Target, a DUF1659 domain-containing protein from Vagococcus: MAQTAFLSHAAEIGYTSIGKKSKQQLPNLKETVESDTMVALGNLFVKLIPKDDVKLEEVVTVKRTRHQMA

Starting antibody Fv: VH: EVQLVQSGAEVKKPGSSVKVSCKASGGTFSKYDISWVRQAPGQGLEWMGVIYVKKATADYAQKFQGRVTITADESTSTAYMELSSLRSEDTAVYYCARDPNYDYGDPRDYWGQGTLVTVSS VL: NFMLTQPHSVSESPGKTVTISCTRSSGSIDITYVQWYQQRPGSAPTTVIYRDSKRPSGVPDRFSGSIDSSSNSASLTISGLKTEDEADYYCQSFDVSTKSYVFGGGTKLTVL

Co-folded model of the target and the binder:
Amino acid sequence: MAQTAFLSHAAEIGYTSIGKKSKQQLPNLKETVESDTMVALGNLFVKLIPKDDVKLEEVVTVKRTRHQMA
Amino acid sequence: EVQLVQSGAEVKKPGSSVKVSCKASGGTFSKYDISWVRQAPGQGLEWMGVIYVKKATADYAQKFQGRVTITADESTSTAYMELSSLRSEDTAVYYCARDPNYDYGDPRDYWGQGTLVTVSS
Amino acid sequence: NFMLTQPHSVSESPGKTVTISCTRSSGSIDITYVQWYQQRPGSAPTTVIYRDSKRPSGVPDRFSGSIDSSSNSASLTISGLKTEDEADYYCQSFDVSTKSYVFGGGTKLTVL
């Protein structure tokens, strides 16, 4: 029977500035974070960027889980 | 078992630098994240920064940005913290700590014994 | 960085229950995990709670951790207080925006 273990969870904040796409990884999230909270995190992050015309495009999450035989 | 052994106590003059070492044993050093935390006499814990040994990169608390450098030497399994432009308020016990390693099923952090750094004229 | 605010001191009698609060000043307490550390005089801190509510091996089950999303806070609860529980307690969490760990100011627990 396979066993699972939560390893890590991060958000990749995708944004644009004057039409140029960028992304930033924000690490160390809990295993489960509400979708509204993820979007709020993205909006907060882009407000802190000292560039013109910054727009949040998406938040992509990356969760690492180990699967192995017991 | 993971063990962290730190260098001995130091007495420093204001304006100088100190470099504290933290030698790890009992695991795979290249996978460690090593934090540095200090504690002034009678005060609370203050996080200074972390080295991600595998990535060879560090993050620093804003308060110490520009004065602290945290490094690691994989060949000796040793992390270092160097604090420059020392002042009397930098007098503290400095700890290194290995962050929990969930990849090995070990949720405990491991702390060094602490290194007292006294800054006085 | 956000702050984690703890009471400066708490006291309670042996056998009773105490709760130590840890309130996050900005951003959601629900996005990153909270740890709790015990520090006895002259010693390095030790972890008593990790990932909000889990106990490392060797920590008695009378230590428990919880999160209250509505008050944006974490709590450490110690039941069946013993004189050996007299120590300083720190909460800790992670600030994703600055990639830095934040400790609470610490709470001195006195068992009388």
């Amino acid at each position: 029977m396979a066993q699972t273990a939560f390893l890590s969870h991060a958000a990749e904040i995708g944004y644009t500035s004057i039409g140029k796409k960028s992304k930033q990884q924000l690490p160390n999230l809990k295993e489960t974070v509400e979708s509204d909270t993820m979007v709020a995190l993205g909006n907060l992050f882009v407000k802190l960027i000292p560039k013109d015309d910054v727009k949040l495009e998406e938040v992509v999450t990356v969760k690492r889980t180990r699967h192995q035989m017991a | 078992e993971v063990q962290l052994v730190q260098s001995g106590a130091e007495v420093k003059k204001p304006g100088s630098s100190v470099k504290v070492s933290c030698k790890a044993s009992g695991g795979t050093f290249s996978k460690y994240d090593i934090s540095w935390v200090r504690q002034a006499p009678g005060q609370g814990l203050e996080w200074m920064g972390v080295i991600y040994v595998k990535k060879a990169t560090a993050d620093y608390a804003q308060k110490f940005q520009g004065r602290v450098t945290i490094t690691a030497d994989e060949s000796t399994s040793t992390a270092y913290m160097e604090l420059s432009s020392l002042r009397s308020e930098d007098t503290a016990v400095y700890y290194c700590a290995r962050d929990p390693n969930y990849d090995y099923g070990d949720p405990r952090d491991y702390w060094g014994q602490g290194t007292l750094v006294t800054v006085s004229s | 960085n956000f702050m984690l605010t703890q009471p400066h001191s708490v006291s309670e009698s042996p056998g009773k229950t105490v709760t130590i609060s840890c309130t996050r000043s900005s951003g959601s307490i629900d996005i990153t995990y909270v740890q709790w550390y015990q520090q006895r005089p002259g010693s390095a801190p030790t972890t008593v709670i990790y990932r909000d509510s889990k106990r490392p091996s060797g920590v008695p089950d009378r230590f428990s951790g919880s999160i209250d999303s509505s008050s944006n806070s974490a709590s450490l609860t110690i039941s069946g207080l013993k004189t050996e529980d007299e120590a300083d307690y720190y909460c800790q969490s992670f600030d994703v925006s600055t990639k830095s760990y934040v400790f609470g100011g610490g709470t001195k627990l006195t068992v009388l």

The site spanned a largely hydrophobic helical face of the target (T37, L41, L44, F45, L48), a strand and loop running from Q24 to V33, and further strand residues including F6, L7, R64 and R66. At the start, the light chain made most of the contacts, gathered around that loop, while heavy CDR-H3 reached target R66. Numbering is sequential along each chain, and binder residues are marked heavy or light. All structures and outcomes here came from computational prediction, and none was measured in an assay.

Trial 1 made light I31E and T32Y in CDR-L1. The isoleucine had packed against target T37 and L41 and shared a backbone hydrogen bond with K30; the threonine had only grazed the target loop. Placed in the starting reference, the pair shifted predicted binding very unfavorably. No reliable pose emerged. A charge beside target L41 may have been costly, but the bulky tyrosine could also have contributed.

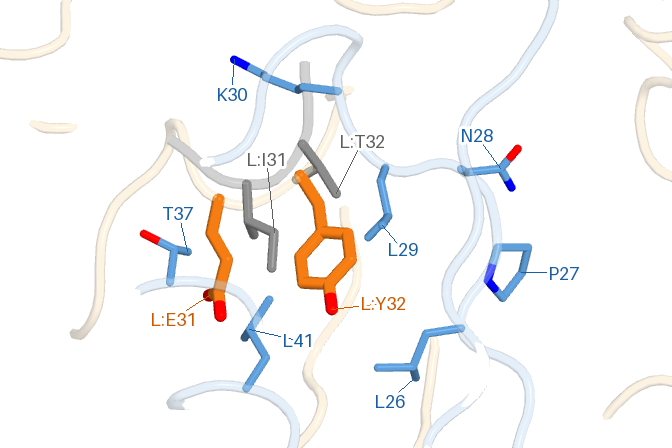
Light I31E and T32Y near target N28, K30, T37 and L41, with old side chains gray, new ones orange and target residues blue. These views use one predicted model apiece and draw its polar contacts as dashes; the discussion ignores those that don't recur across predictions.

Trial 2 made light F94S in CDR-L3, replacing a ring that lay against target P27 and N28. With serine, the complex was predicted to be less stable. Its pose was uncertain, so lost packing against the loop was only a plausible explanation.

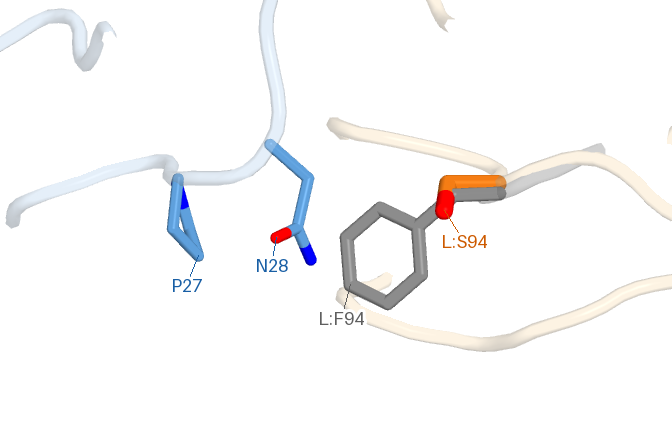
Light F94S beside target P27 and N28.

Trial 3 combined heavy Y52L in CDR-H2 with heavy D109T in CDR-H3, neither position having a steady target contact. In their presence, modelled binding appeared enhanced, and this became the reference. Neither new residue engaged the target, but light D30 gained a salt bridge to target K30, and light V96 met target L29. The benefit was presumably indirect and could not be assigned to either substitution.

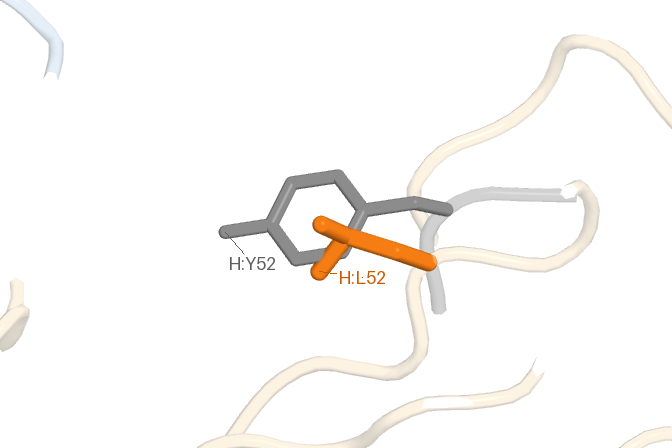
Heavy Y52L, with no target residue close enough to draw.

Trial 4 made heavy Y102L in CDR-H3, where tyrosine had brushed target L7 and R66. The substitution was expected to weaken binding and was dropped. Leucine did pack against target L7, so the contacts did not explain the loss.

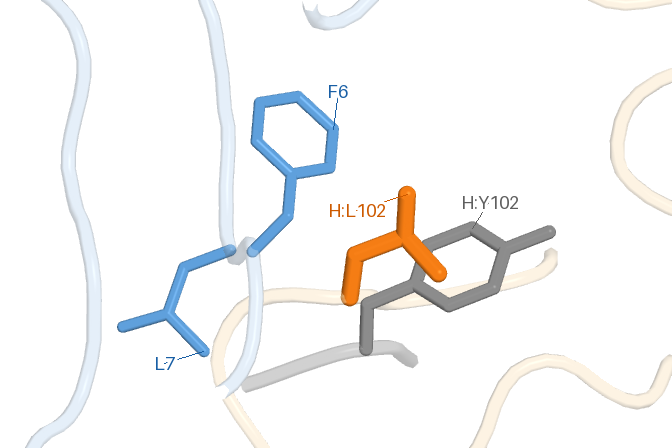
Heavy Y102L beside target F6 and L7.

Trial 5 made light S97I in CDR-L3, where serine had scarcely reached target L44, F45 and L48. In a word, the prediction was better, and the substitution joined the reference. Isoleucine packed against target L41 and F45, although the contacts gained in trial 3 disappeared. A larger, nonpolar side chain probably covered this greasy helical face better than a small hydroxyl could.

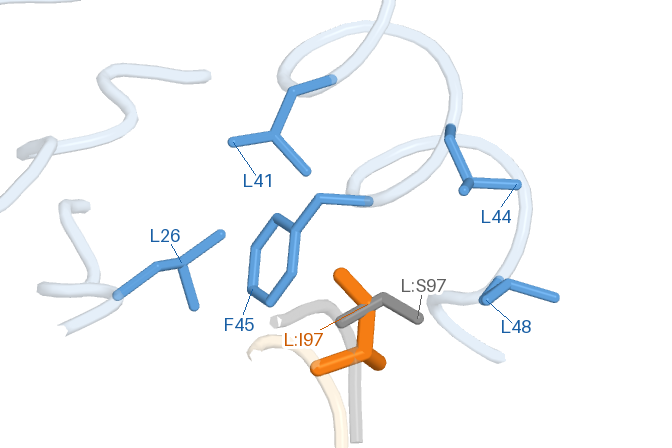
Light S97I among target L26, L41, L44, F45 and L48.

Trial 6 paired light I31D with light V96I. The isoleucine had contacted target K30, T37 and L41, and the valine target L26 and L41. With both substitutions present, the binder's hold was predicted to loosen greatly. Light I96 added packing on target L29, but light D31 only skimmed the surface and lost the backbone bond. As in trial 1, an acid at light 31 was the likelier culprit, though it was not isolated.

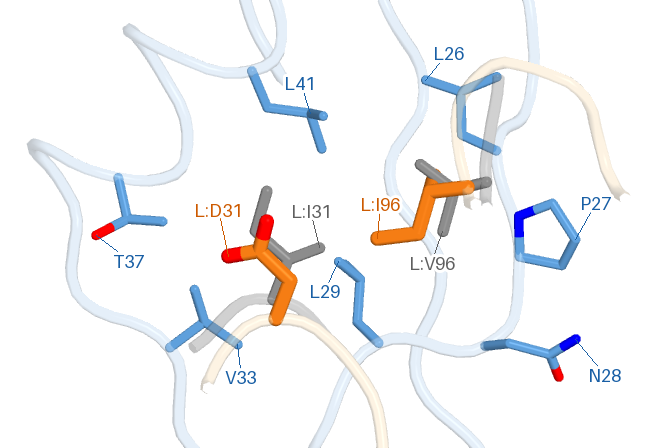
Light I31D and V96I near target L26, L29, T37 and L41.

Trial 7 combined heavy D103Q with light G27A. The aspartate, in CDR-H3, had formed a salt bridge with target R64 and a backbone hydrogen bond to R66; the CDR-L1 glycine had no consistent contact. Placed in the reference, the pair left predicted binding about where it was and was not kept. Glutamine traded those bonds for packing on target L7, alanine grazed target L44, and light Y33 and R51 lost contacts with target F6. The new packing may have offset the losses.

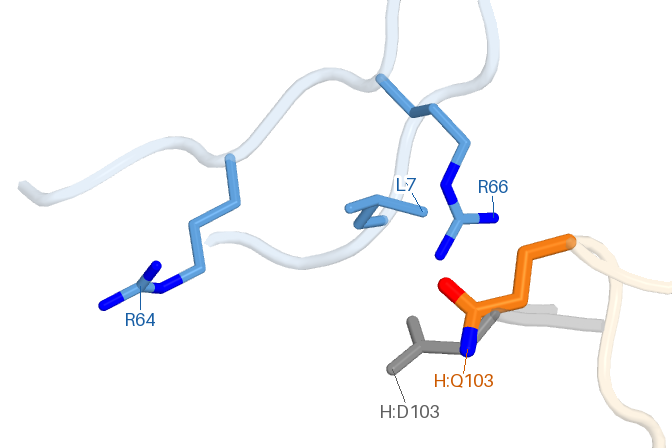
Heavy D103Q with target L7, R64 and R66.

Trial 8 made heavy Y104N, removing a CDR-H3 ring that had just reached target R66. With asparagine, the modelled complex was about as stable as before, and the reference stood. The new residue made no lasting contact, suggesting that the ring had contributed little.

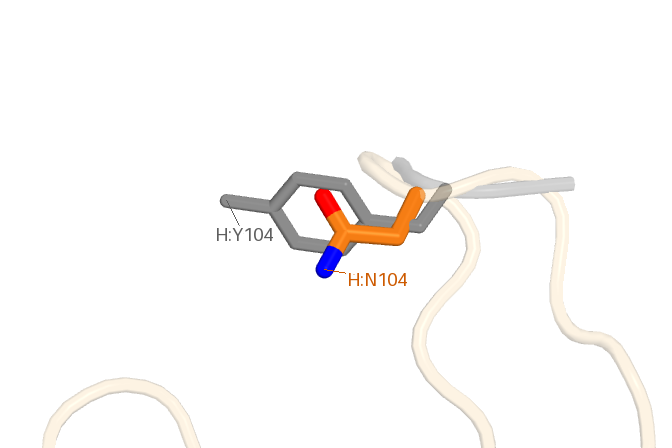
Heavy Y104N, with no target residue within drawing range.

Trial 9 made light Y33I in CDR-L1. Tyrosine had packed against target F6 and K30 and hydrogen-bonded to the backbone of target E31. In the presence of isoleucine, computed binding appeared greatly diminished. Packing on target K30 survived, and CDR-L1 formed new backbone bonds to target N28 and K30, but light F94 and K99 came off target P27. Isoleucine lacks tyrosine's reach and hydroxyl, and the loop probably settled into a poorer fit.

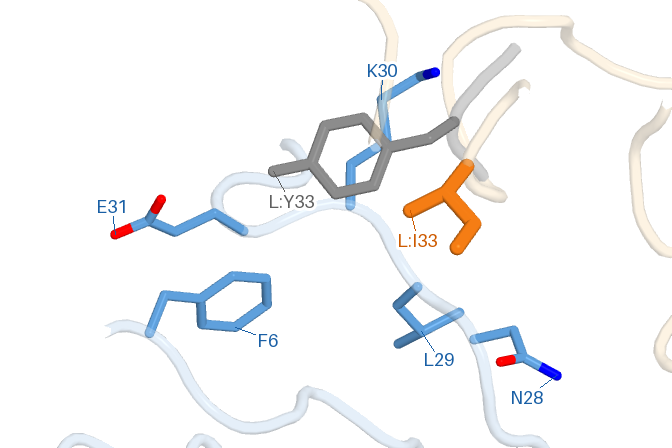
Light Y33I near target F6, N28, K30 and E31.

Trial 10 paired heavy D103N with light T32N. The aspartate had bonded to target R64 and R66, while the threonine had lightly touched target N28 through K30. Together the substitutions were expected to weaken binding. Heavy N103 kept the bond to target R66 and packed on L7, but lost the salt bridge. Light N32 bonded to the backbone of target N28, and light R51 lost its bond to target F6. Since trial 7 had tolerated losing the salt bridge, charge alone seemed an incomplete explanation.

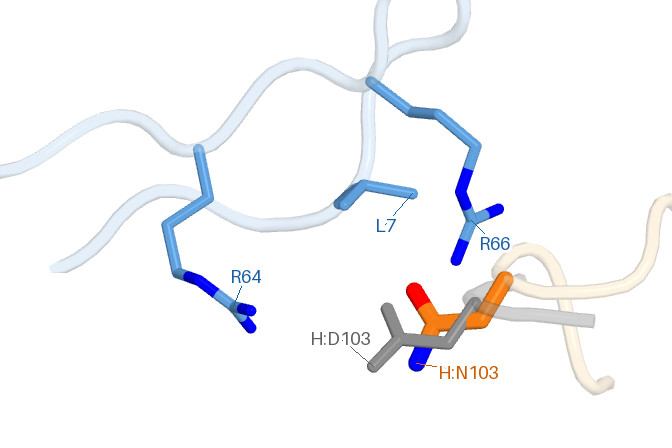
Heavy D103N with target L7, R64 and R66.

Trial 11 made heavy K55E, reversing a CDR-H2 charge that had no steady partner on the target. The prediction could be summed up as neutral, and lysine stayed. Glutamate found no partner either, which probably explained the indifference.

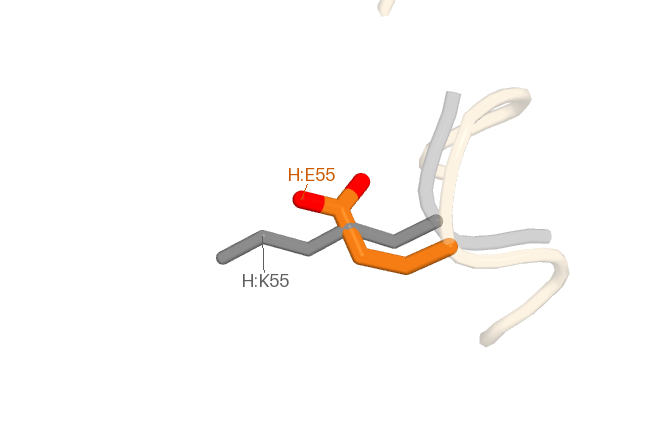
Heavy K55E, with no target residue near enough to show.

Trial 12 made heavy D103E, lengthening the acid that had bonded to target R64 and R66. With glutamate present, the binder's hold was predicted to tighten, and this became the reference. Glutamate kept the salt bridge to target R64 and packed on L7, though the R66 bond went. Heavy Y102 also settled against target L7, light R51 bridged to target E31, and light R51 and Y33 left target F6. Of the residues tried here, only glutamate combined the salt bridge with that packing, a likely source of its advantage.

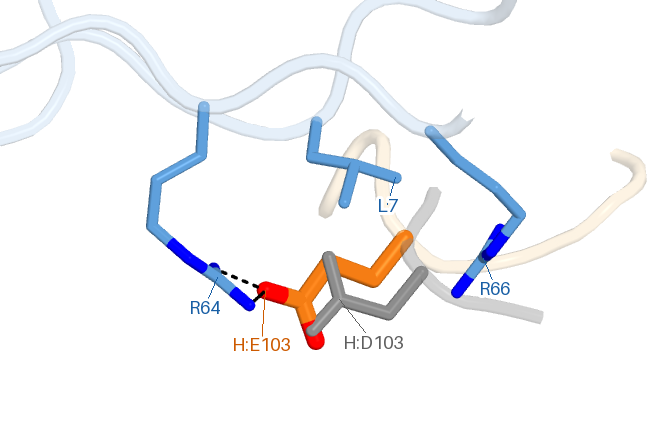
Heavy D103E with target L7, R64 and R66.

Trial 13 combined heavy D99E in CDR-H3 with the reversion light I97S. The aspartate had no steady contact, whereas the isoleucine by now lay against target L41, L44, F45 and L48. In the reference, the pair shifted predicted binding sharply for the worse. Heavy E99 stayed unengaged, and serine packed only on target L44. Contacts elsewhere were reshuffled, but uncovering the helix seemed the likelier cause.

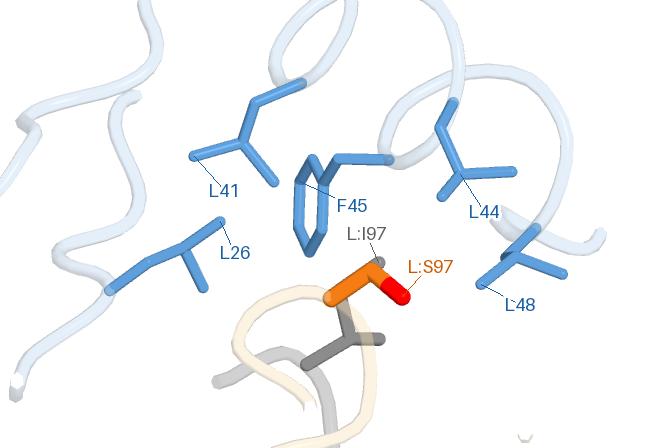
Light I97S facing target L41, L44, F45 and L48.

Trial 14 made the reversions heavy L52Y and light I97S. The leucine had made no regular contact, and the isoleucine had covered the target helix. With both acquired, the complex was predicted to be far less stable. Tyrosine did not engage the target, and serine again retained only target L44. The shared serine was the natural suspect, leaving the role of heavy 52 unresolved.

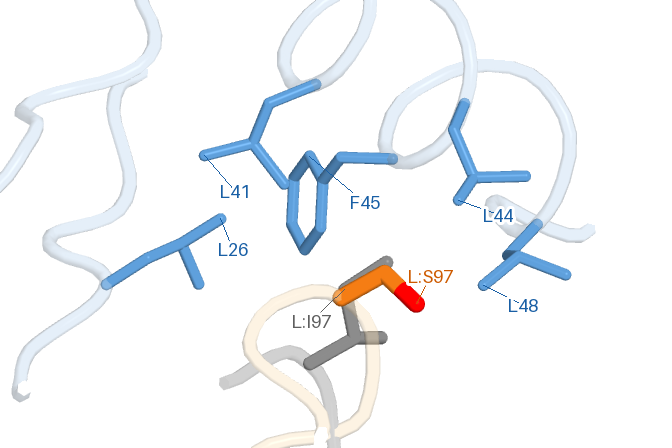
Light I97S near target L26, L41, L44, F45 and L48.

Trial 15 paired light D30I with light F94R. The aspartate had brushed target K30, T32 and V33, and the phenylalanine had rested on target N28. In the pair's presence, modelled binding appeared diminished. Arginine packed against and hydrogen-bonded to target N28, while the new isoleucine made only glancing contacts. Heavy E103 gained bonds to target R66, but light I31 left target L41 and heavy Y102 left target L7. The added polar contacts apparently did not repay the losses.

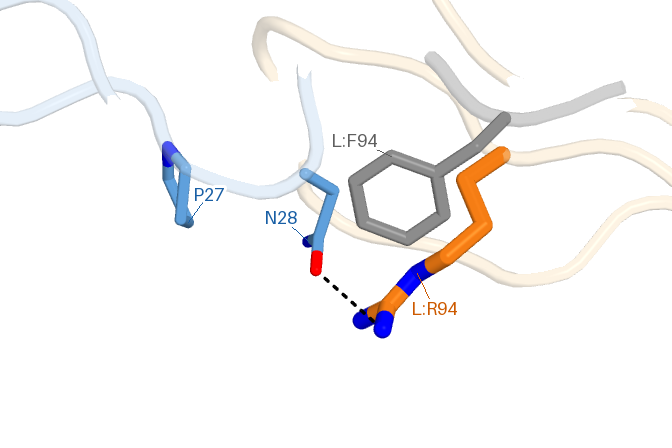
Light F94R beside target P27 and N28.

Trial 16 made light I97S alone, removing the side chain that covered target L41, L44, F45 and L48. It was expected to weaken binding severely. Serine hardly reached the helix, and heavy Y102 and E103 both came away from target L7. This substitution could thus account for the losses in trials 13 and 14, and the isoleucine may have helped seat the whole Fv.

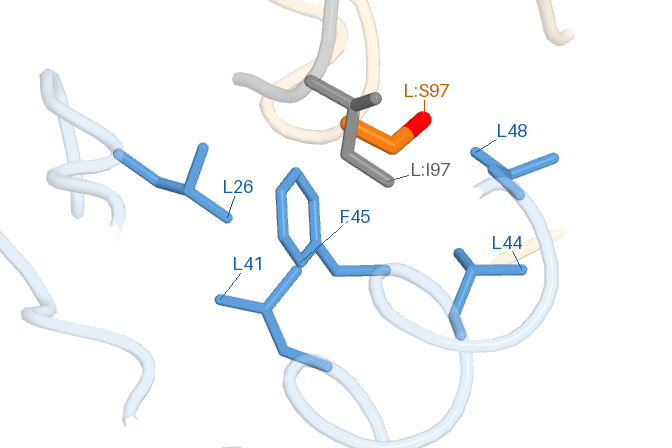
Light I97S opposite target L41, L44, F45 and L48.

Trial 17 made light R51T and S53N in CDR-L2. Arginine had formed a salt bridge with target E31, and serine had no steady contact. In a word, the computed result was better, and both entered the reference. Neither new residue held a target contact, so the contacts did not explain the gain, and neither substitution could take sole credit.

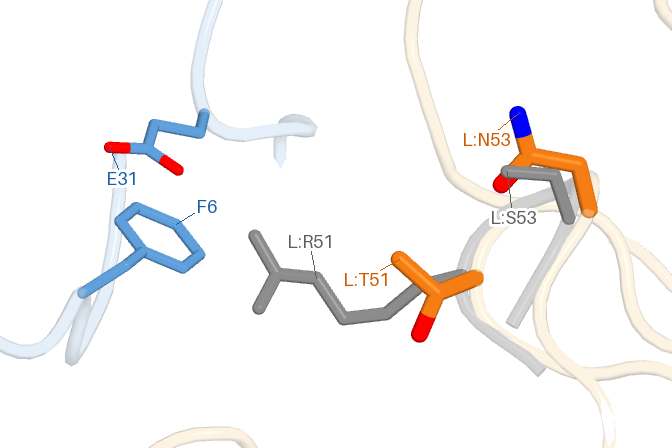
Light R51T and S53N near target F6 and E31.

Trial 18 made heavy Y102H, where tyrosine now packed against target F6 and L7. With histidine present, the predicted hold stayed about the same, and tyrosine was retained. Histidine packed on the same residues, suggesting that either flat ring suited this spot.

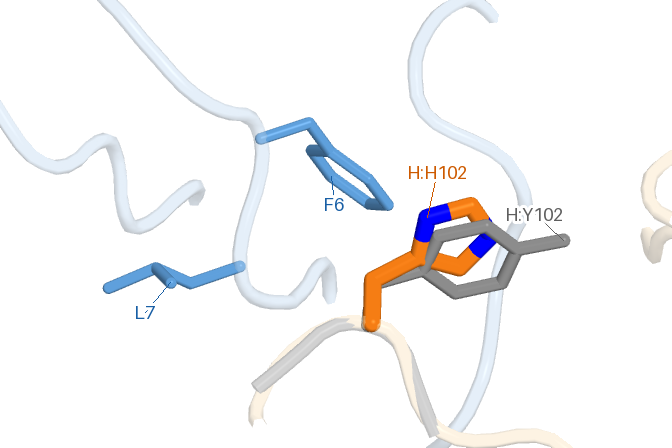
Heavy Y102H beside target F6 and L7.

The best design came from trial 17 and was predicted to bind far better than the start. It carried heavy Y52L, D103E and D109T with light R51T, S53N and S97I.

Final sequence: VH: EVQLVQSGAEVKKPGSSVKVSCKASGGTFSKYDISWVRQAPGQGLEWMGVILVKKATADYAQKFQGRVTITADESTSTAYMELSSLRSEDTAVYYCARDPNYEYGDPRTYWGQGTLVTVSS VL: NFMLTQPHSVSESPGKTVTISCTRSSGSIDITYVQWYQQRPGSAPTTVIYTDNKRPSGVPDRFSGSIDSSSNSASLTISGLKTEDEADYYCQSFDVITKSYVFGGGTKLTVL

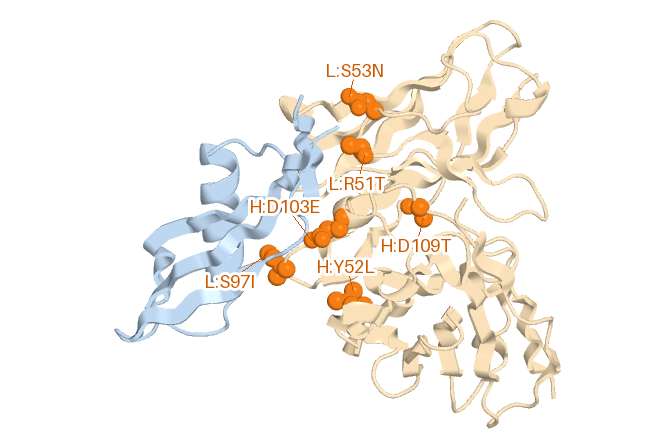
The final complex, with the target pale blue, the binder pale orange and side chains that differ from the start as orange spheres.

The predictions favored hydrophobic cover for the target helix, most clearly light I97 against target L44, F45 and L48, supported by light I31 and V96 around target L41. Along the target loop, they favored aromatic residues, with light Y33 at target K30 and E31 and light F94 at target N28. Light D52 paired with target K30 and light K99 lay on target P27, though neither was varied. At the strands, the preference was for a ring at heavy 102 over target F6 and L7, and glutamate at heavy 103 to reach both target L7 and R64.

The predictions argued against serine at light 97 or 94, isoleucine at light 33 and leucine at heavy 102. Acids at light 31 also looked worth avoiding, although that evidence came only from paired substitutions.